Mutating a minibinder against the phosphatase PhoE

The target was the broad specificity phosphatase PhoE from Actinomycetes.

Target sequence: MTRLHLVRHGRPRPDDRRAAEWPLDPSDEGVTKLRRSGVLPERGRWFSSPEPKAFATARALTDGALGLVDGLREMTRPARAWLDTAEWAALVRRSMTEPDTPAAPGWESARATTERVVGVVARIRESCPGEEIVLVGHGTAWTLLVAALTGRPPDLEAWERLRLPDHCLLEVGDETARVLASWGSWADRA

Starting minibinder: MPTFRYFDFNGDVSKYSKEEIKKIISKDVAETLKLLGIKDIKDVDVKSWIDDDGWLVVEIKKKN

Predicted complex (target, then binder):
């Protein structure tokens, strides 16, 4: 059994770069609040997506060793035109309900994203026997990972309510996983 | 404090040439320098190895 902490990165500061390259907003207090909430382990193995906002979130949460794993990055989702929040959410919902089909040109499918993230997480767990693991990454990737590990459909309602940052705790066994702390539960403790 | 980059060979490093591994290391160092805000590679120490679990591990550490 592995205790697996999933952390969604803090609020990005959008700029003229691609979303994958956006930095963490330096004025955002959310990551500090997550650290103070006490939900993260005192001892654990830390890994992060190499995307700047996730890396910066991880560095703000731990002074210790940090491993970067490319497979923890968000679903690839290039955008070529402005989409409002509702249009964006509709594409993400479609990707999760039609997992074999990219929701837009250049997007990863939800199945490909799931396979990539599940694969690297399994390899990380194999490398960390008997240790708590903290992974800092992204909302769509985490929603798909939780669905795969628990054997349930992606939870679109939970995805829409994810905070910046957010935290979920799983207990992962050989065949199944269960949620020990749901997304958002840390926020009442901060 | 060091930053580590992990590359998964799926347990089989023999599938990769020395040149491919060198490119991976160079890419990981460059990305990590950018993340750390370091402009000069001379300001870091870089080490790499294949660990017991088959990861290529690249350690990048600021010089003091």
């Amino acid at each position: 059994m592995t205790r697996l902490h999933l952390v969604r990165h803090g609020r990005p500061r959008p700029d003229d770069r691609r979303a994958a390259e956006w930095p963490l907003d330096p004025s955002d207090e959310g990551v500090t609040k997550l650290r103070r909430s006490g939900v993260l382990p005192e001892r654990g193995r830390w890994f992060s997506s190499p995307e700047p906002k996730a890396f910066a979130t991880a560095r703000a949460l731990t002074d210790g060793a940090l491993g970067l794993v490319d497979g923890l990055r968000e679903m690839t989702r290039p955008a070529r035109a402005w989409l409002d929040t509702a249009e964006w959410a509709a594409l993400v919902r479609r990707s999760m309900t039609e997992p074999d089909t990219p929701a837009a040109p250049g997007w990863e499918s939800a199945r490909a994203t799931t396979e990539r993230v599940v694969g690297v997480v399994a390899r990380i767990r194999e490398s960390c026997p008997g240790e708590e693991i903290v992974l800092v990454g992204h909302g769509t990737a985490w929603t798909l990972l939780v669905a795969a590990l628990t054997g349930r459909p992606p939870d679109l309602e939970a995805w829409e309510r994810l905070r910046l940052p957010d935290h979920c705790l799983l207990e992962v066994g050989d065949e199944t996983a269960r949620v020990l702390a749901s997304w958002g539960s840390w926020a009442d403790r901060a | 404090m060091p930053t580590f980059r992990y590359f998964d060979f799926n347990g089989d490093v023999s599938k990769y040439s020395k040149e491919e591994i060198k490119k991976i290391i160079s890419k990981d160092v460059a990305e990590t320098l950018k993340l750390l805000g370091i402009k000069d590679i001379k300001d870091v120490d870089v080490k790499s190895w294949i660990d017991d679990d088959g990861w290529l591990v690249v350690e990048i550490k600021k010089k003091n």

All structures and effects on binding described here came from computation rather than experiment.

The first mutant changed binder phenylalanine 4 to aspartate and ranked far below its parent, the starting design. Phe4, in the binder's first strand, had packed against target Ala65 and made backbone hydrogen bonds with target Leu66 and Leu68. The mutant had no reliable modelled pose, perhaps because aspartate is charged and poorly suited to strands.

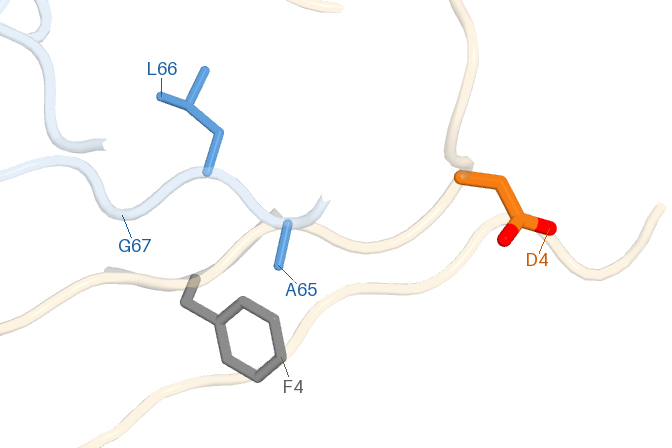
Phenylalanine 4 to aspartate is overlaid on the parent's pose, with the old side chain gray, the new one orange, and target Ala65, Leu66 and Gly67 blue. Here and below, any dashes link polar atoms that lie close in one sampled model; a bond that most other predictions lack is treated as absent in the text.

Mutating binder tryptophan 55 to phenylalanine greatly reduced predicted binding. From the third strand, Trp55 had rested on Arg123 and Ile124 of a target helix and hydrogen bonded to its Ser127. Phenylalanine is smaller and lacks the ring NH, which may explain why no convincing complex emerged.

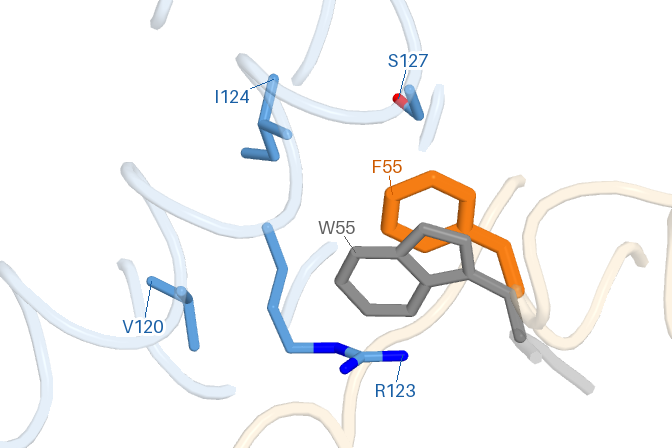
Tryptophan 55 to phenylalanine is shown with target Val120, Arg123, Ile124 and Ser127.

A mutant combining binder threonine 3 to phenylalanine with glycine 54 to tyrosine ranked lower than the parent. Thr3 had packed against target Leu68, while Gly54 only grazed target Arg123. The mutant's placement was uncertain, and either bulky ring could have been responsible.

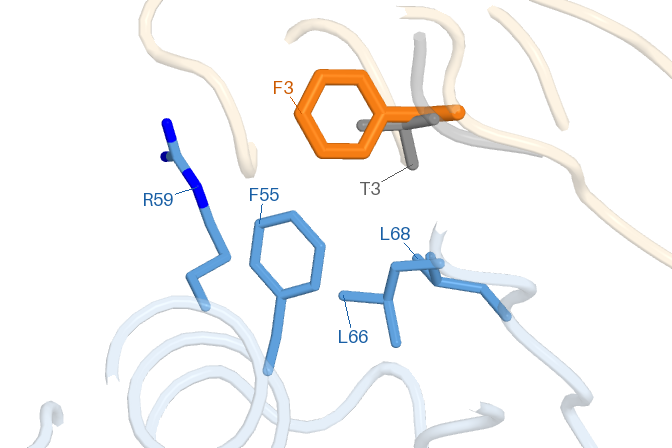
Threonine 3 to phenylalanine is shown with target Phe55, Arg59, Leu66 and Leu68.

Changing binder tyrosine 6 to lysine was predicted to be damaging. Tyr6, in the first strand, had lain against target Phe47, Gly67 and Val69, with a backbone hydrogen bond to target Leu68. The model could not settle on a pose, plausibly because a flexible, charged chain covers this nonpolar patch less well than a ring.

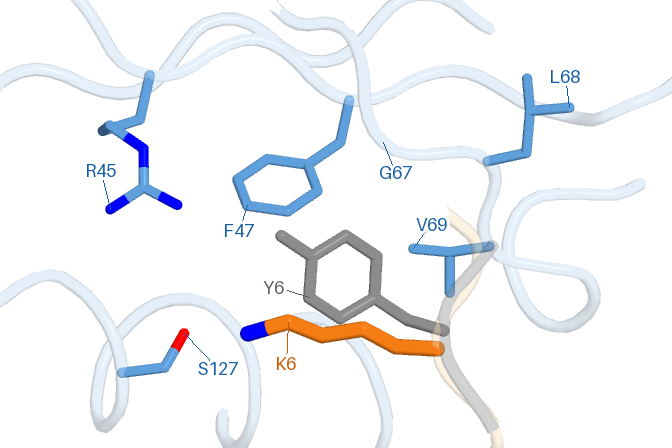
Tyrosine 6 to lysine is shown with target residues including Phe47, Gly67 and Val69.

With binder proline 2 mutated to threonine, predicted binding was greatly improved. Pro2 had only brushed target Ala65 and Leu66, whereas Thr2 made a backbone hydrogen bond with that leucine. Proline has a constrained backbone and no amide hydrogen, so replacing it probably let the binder and target strands pair over a longer stretch. This mutant became the parent.

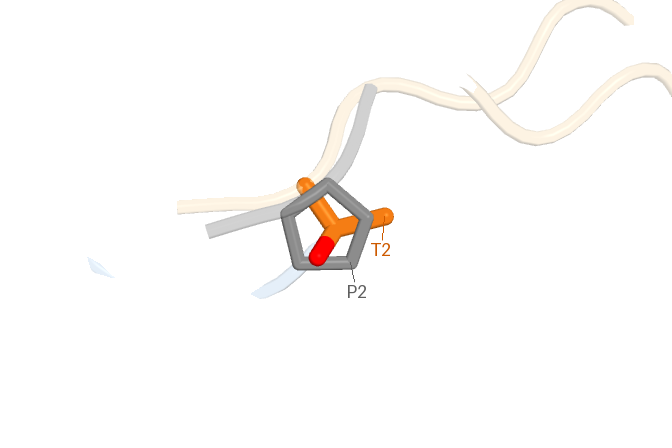
Proline 2 to threonine is shown with no target residue near enough to be drawn.

Together, binder aspartate 8 to leucine and leucine 36 to lysine made binding much less likely, by the model. The loop residue Asp8 had formed a salt bridge with target Arg123, and the helix residue Leu36 had packed against target Phe55. No dependable pose remained. Losing the charge pair, putting a charge beside the ring, or both could account for this.

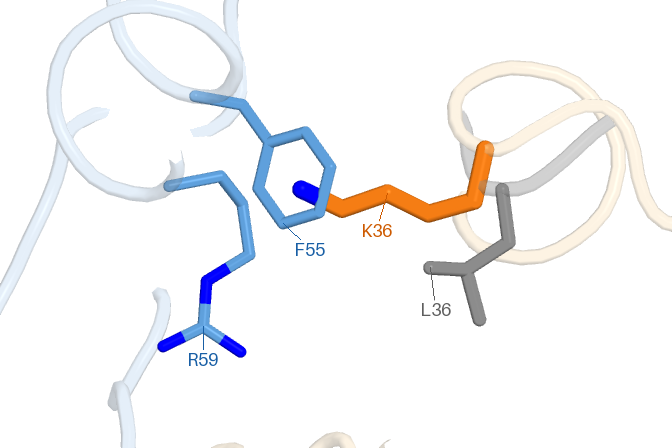
Leucine 36 to lysine is overlaid on the parent's pose beside target Phe55 and Arg59.

The next mutant, binder tyrosine 6 to histidine with leucine 35 to alanine, was far inferior by the score. Tyr6 had covered the patch around target Phe47, and Leu35 had reached from the binder's helix to target Pro52 and Phe55. Both replacements offered less nonpolar surface, a possible reason for the unresolved pose, but their effects could not be separated.

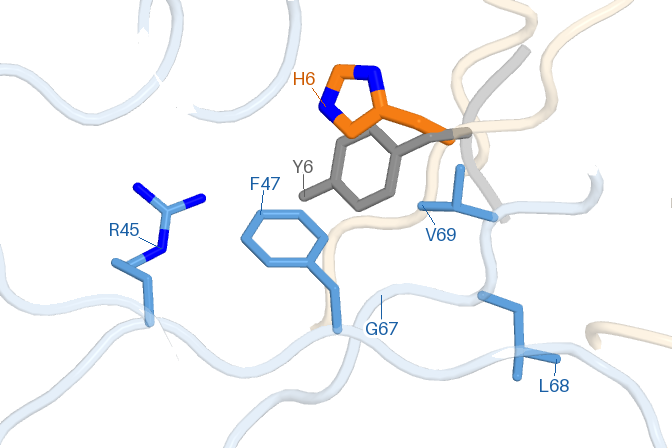
Tyrosine 6 to histidine is shown with target Arg45, Phe47, Gly67, Leu68 and Val69.

Pairing binder threonine 3 to valine with arginine 5 to tyrosine was predicted to be highly advantageous. Val3 kept the contact with target Leu68 and added target Phe55. Tyr5 also stayed against Leu68, and traded arginine's salt bridge to target Asp70 for packing and a hydrogen bond with that residue. Elsewhere, binder Leu35 gained a contact with target Pro50. Both new residues suit strands and probably enlarged the hydrophobic interface, though neither could be credited alone. Both joined Thr2 in the new parent.

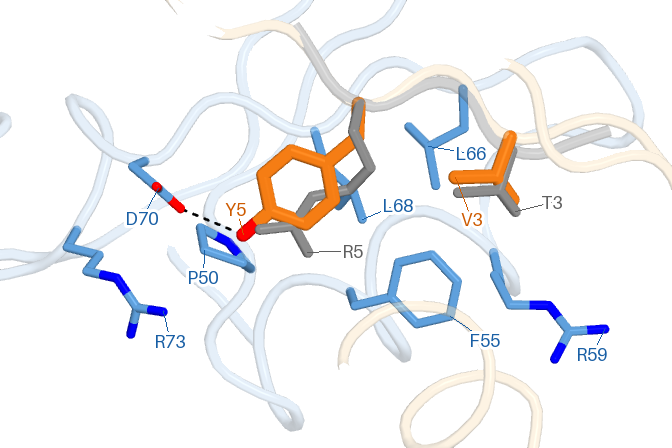
Arginine 5 to tyrosine and threonine 3 to valine are shown with target residues including Phe55, Leu68 and Asp70.

Predicted binding fell sharply when binder phenylalanine 4 to glutamine was combined with aspartate 53 to glutamate. Phe4 had paired with the target strand and touched target Ala65, while the loop residue Asp53 had hydrogen bonded to target Arg123 and Ser127. This mutant gave no trustworthy pose and could not by itself show which mutation mattered.

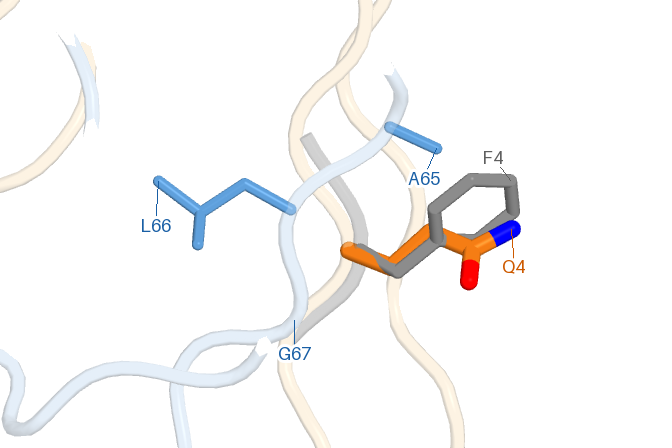
Phenylalanine 4 to glutamine is shown with target Ala65, Leu66 and Gly67.

The mutant carrying binder leucine 35 to isoleucine ranked far lower. Leu35 had fitted against target Pro50, Pro52 and Phe55, but with isoleucine the binder could not be placed reliably. Isoleucine is similarly hydrophobic but branches nearer the backbone, suggesting that shape mattered at this helix position.

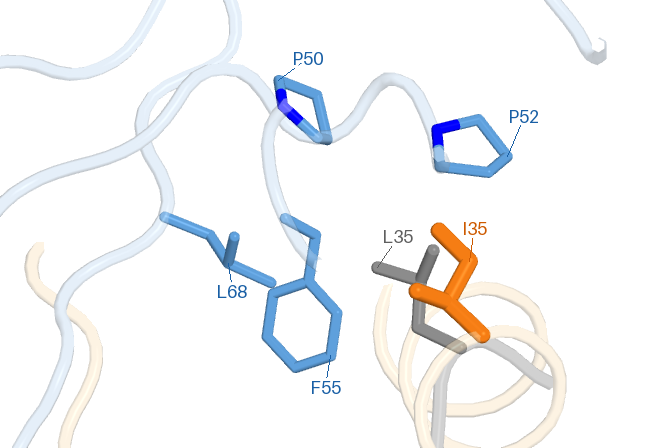
Leucine 35 to isoleucine is overlaid on the parent's pose with target Pro50, Pro52, Phe55 and Leu68.

On its own, binder aspartate 53 to glutamate left predicted binding essentially unchanged. Glu53 kept the backbone hydrogen bond to target Arg123 and the packing against target Ser127, but lost the hydrogen bond to that serine. That bond apparently contributed little. The parent retained Asp53.

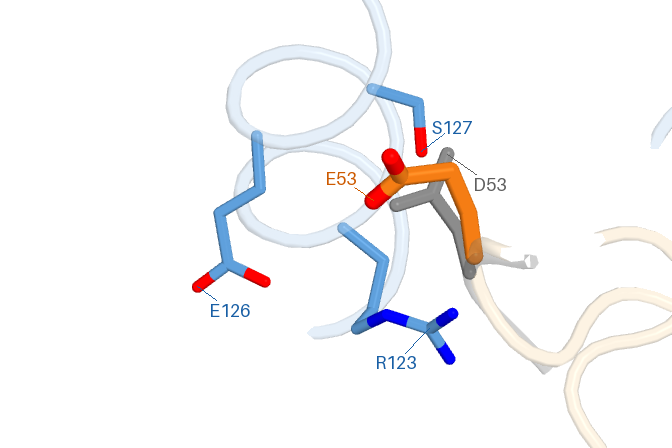
Aspartate 53 to glutamate is shown with target Arg123, Glu126 and Ser127.

Binder phenylalanine 4 to glutamine, also taken alone, was predicted to be severely damaging. The parent's strand pairing and contact with target Ala65 gave way to an uncertain pose. This mutation was therefore enough to explain the earlier loss alongside Glu53. Since neutral glutamine and charged aspartate both fared badly, the hydrophobic ring itself seemed important.

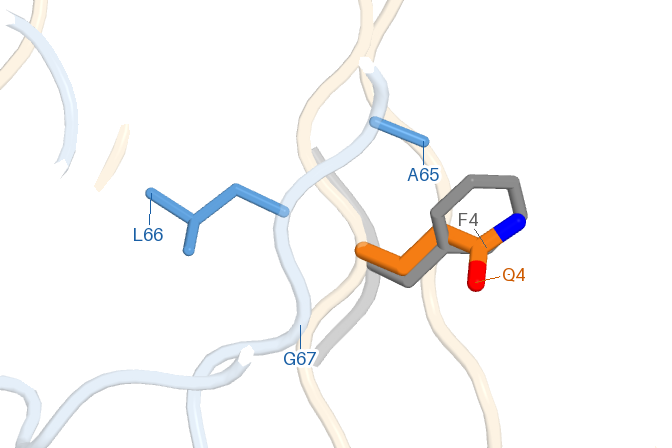
The single mutation of phenylalanine 4 to glutamine is shown with target Ala65, Leu66 and Gly67.

By the model, mutating binder threonine 32 to phenylalanine made binding much less likely. Thr32, in the helix, had only lightly touched target Leu68. No credible complex was found, and a large ring may have crowded the packing around that leucine.

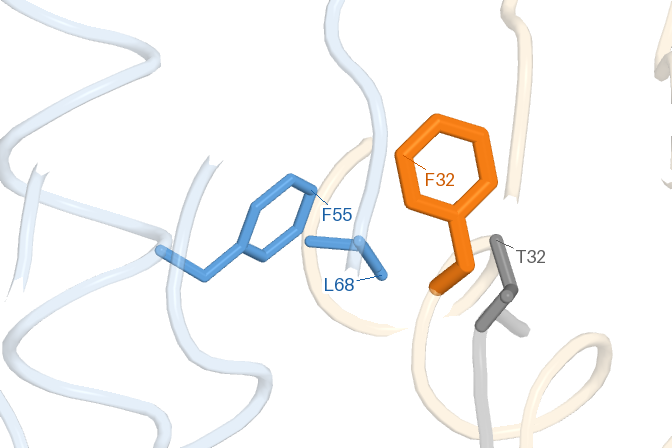
Threonine 32 to phenylalanine is shown with target Phe55 and Leu68.

Changing binder glutamate 31 to phenylalanine gave a mutant that was far inferior by the score. Glu31, also in the helix, had sat near the like charge of target Asp70. The mutation removed that apparent repulsion, yet the pose became unreliable. The contacts did not explain this result.

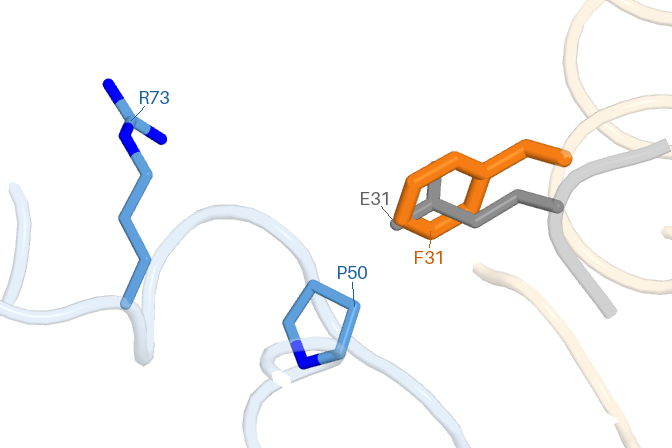
Glutamate 31 to phenylalanine is shown with target Pro50 and Arg73.

Binder phenylalanine 4 to glutamine together with alanine 30 to lysine ranked far below the parent. Gln4 kept the backbone hydrogen bonds with target Leu66 and Leu68 but lost the packing against target Ala65. Neither alanine nor lysine at helix position 30 touched the target consistently. The loss matched that from glutamine alone, suggesting that backbone pairing could not make up for the missing ring.

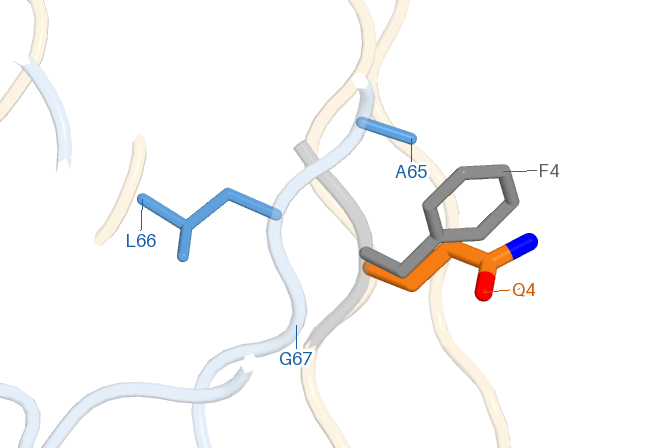
Phenylalanine 4 to glutamine in this double mutant is shown with target Ala65, Leu66 and Gly67.

The best design overall carried proline 2 to threonine, threonine 3 to valine and arginine 5 to tyrosine. It ranked far above the starting design, and its interface was predicted with confidence.

Final sequence: MTVFYYFDFNGDVSKYSKEEIKKIISKDVAETLKLLGIKDIKDVDVKSWIDDDGWLVVEIKKKN

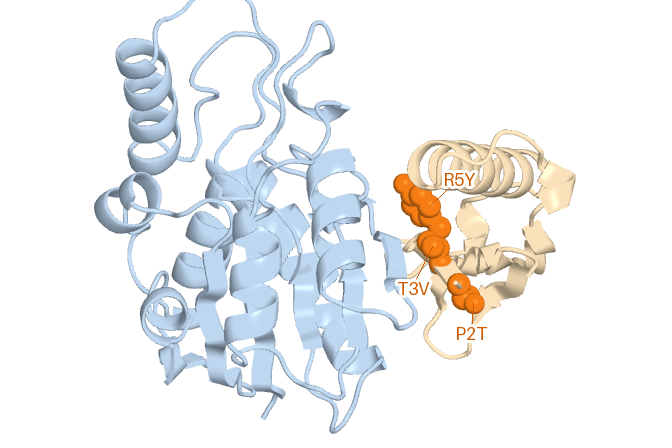
The whole final complex is shown with the target pale blue, the binder pale orange, and side chains that differ from the start as orange spheres.

The predictions favored a binder strand that paired with target Leu66 and Leu68 through the backbone of positions 2, 4 and 6, with threonine preferred to proline at position 2. Along that strand they favored aromatic Phe4 against target Ala65, Tyr6 over target Phe47 and Val69, and the combination of Val3 and Tyr5 across target Phe55, Leu68 and Asp70.

Around the strand, the preferred design placed leucines 35 and 36 against target Phe55, the large ring and hydrogen bond donor of Trp55 against the target helix, and acidic Asp8 beside target Arg123, although Asp8 and Leu36 were only tested together. Binder position 53 accepted either acidic residue. The predictions argued against polar replacements for binder Phe4, lysine at position 6, phenylalanine at 31 or 32, and even the conservative choices of isoleucine at 35 and phenylalanine at 55.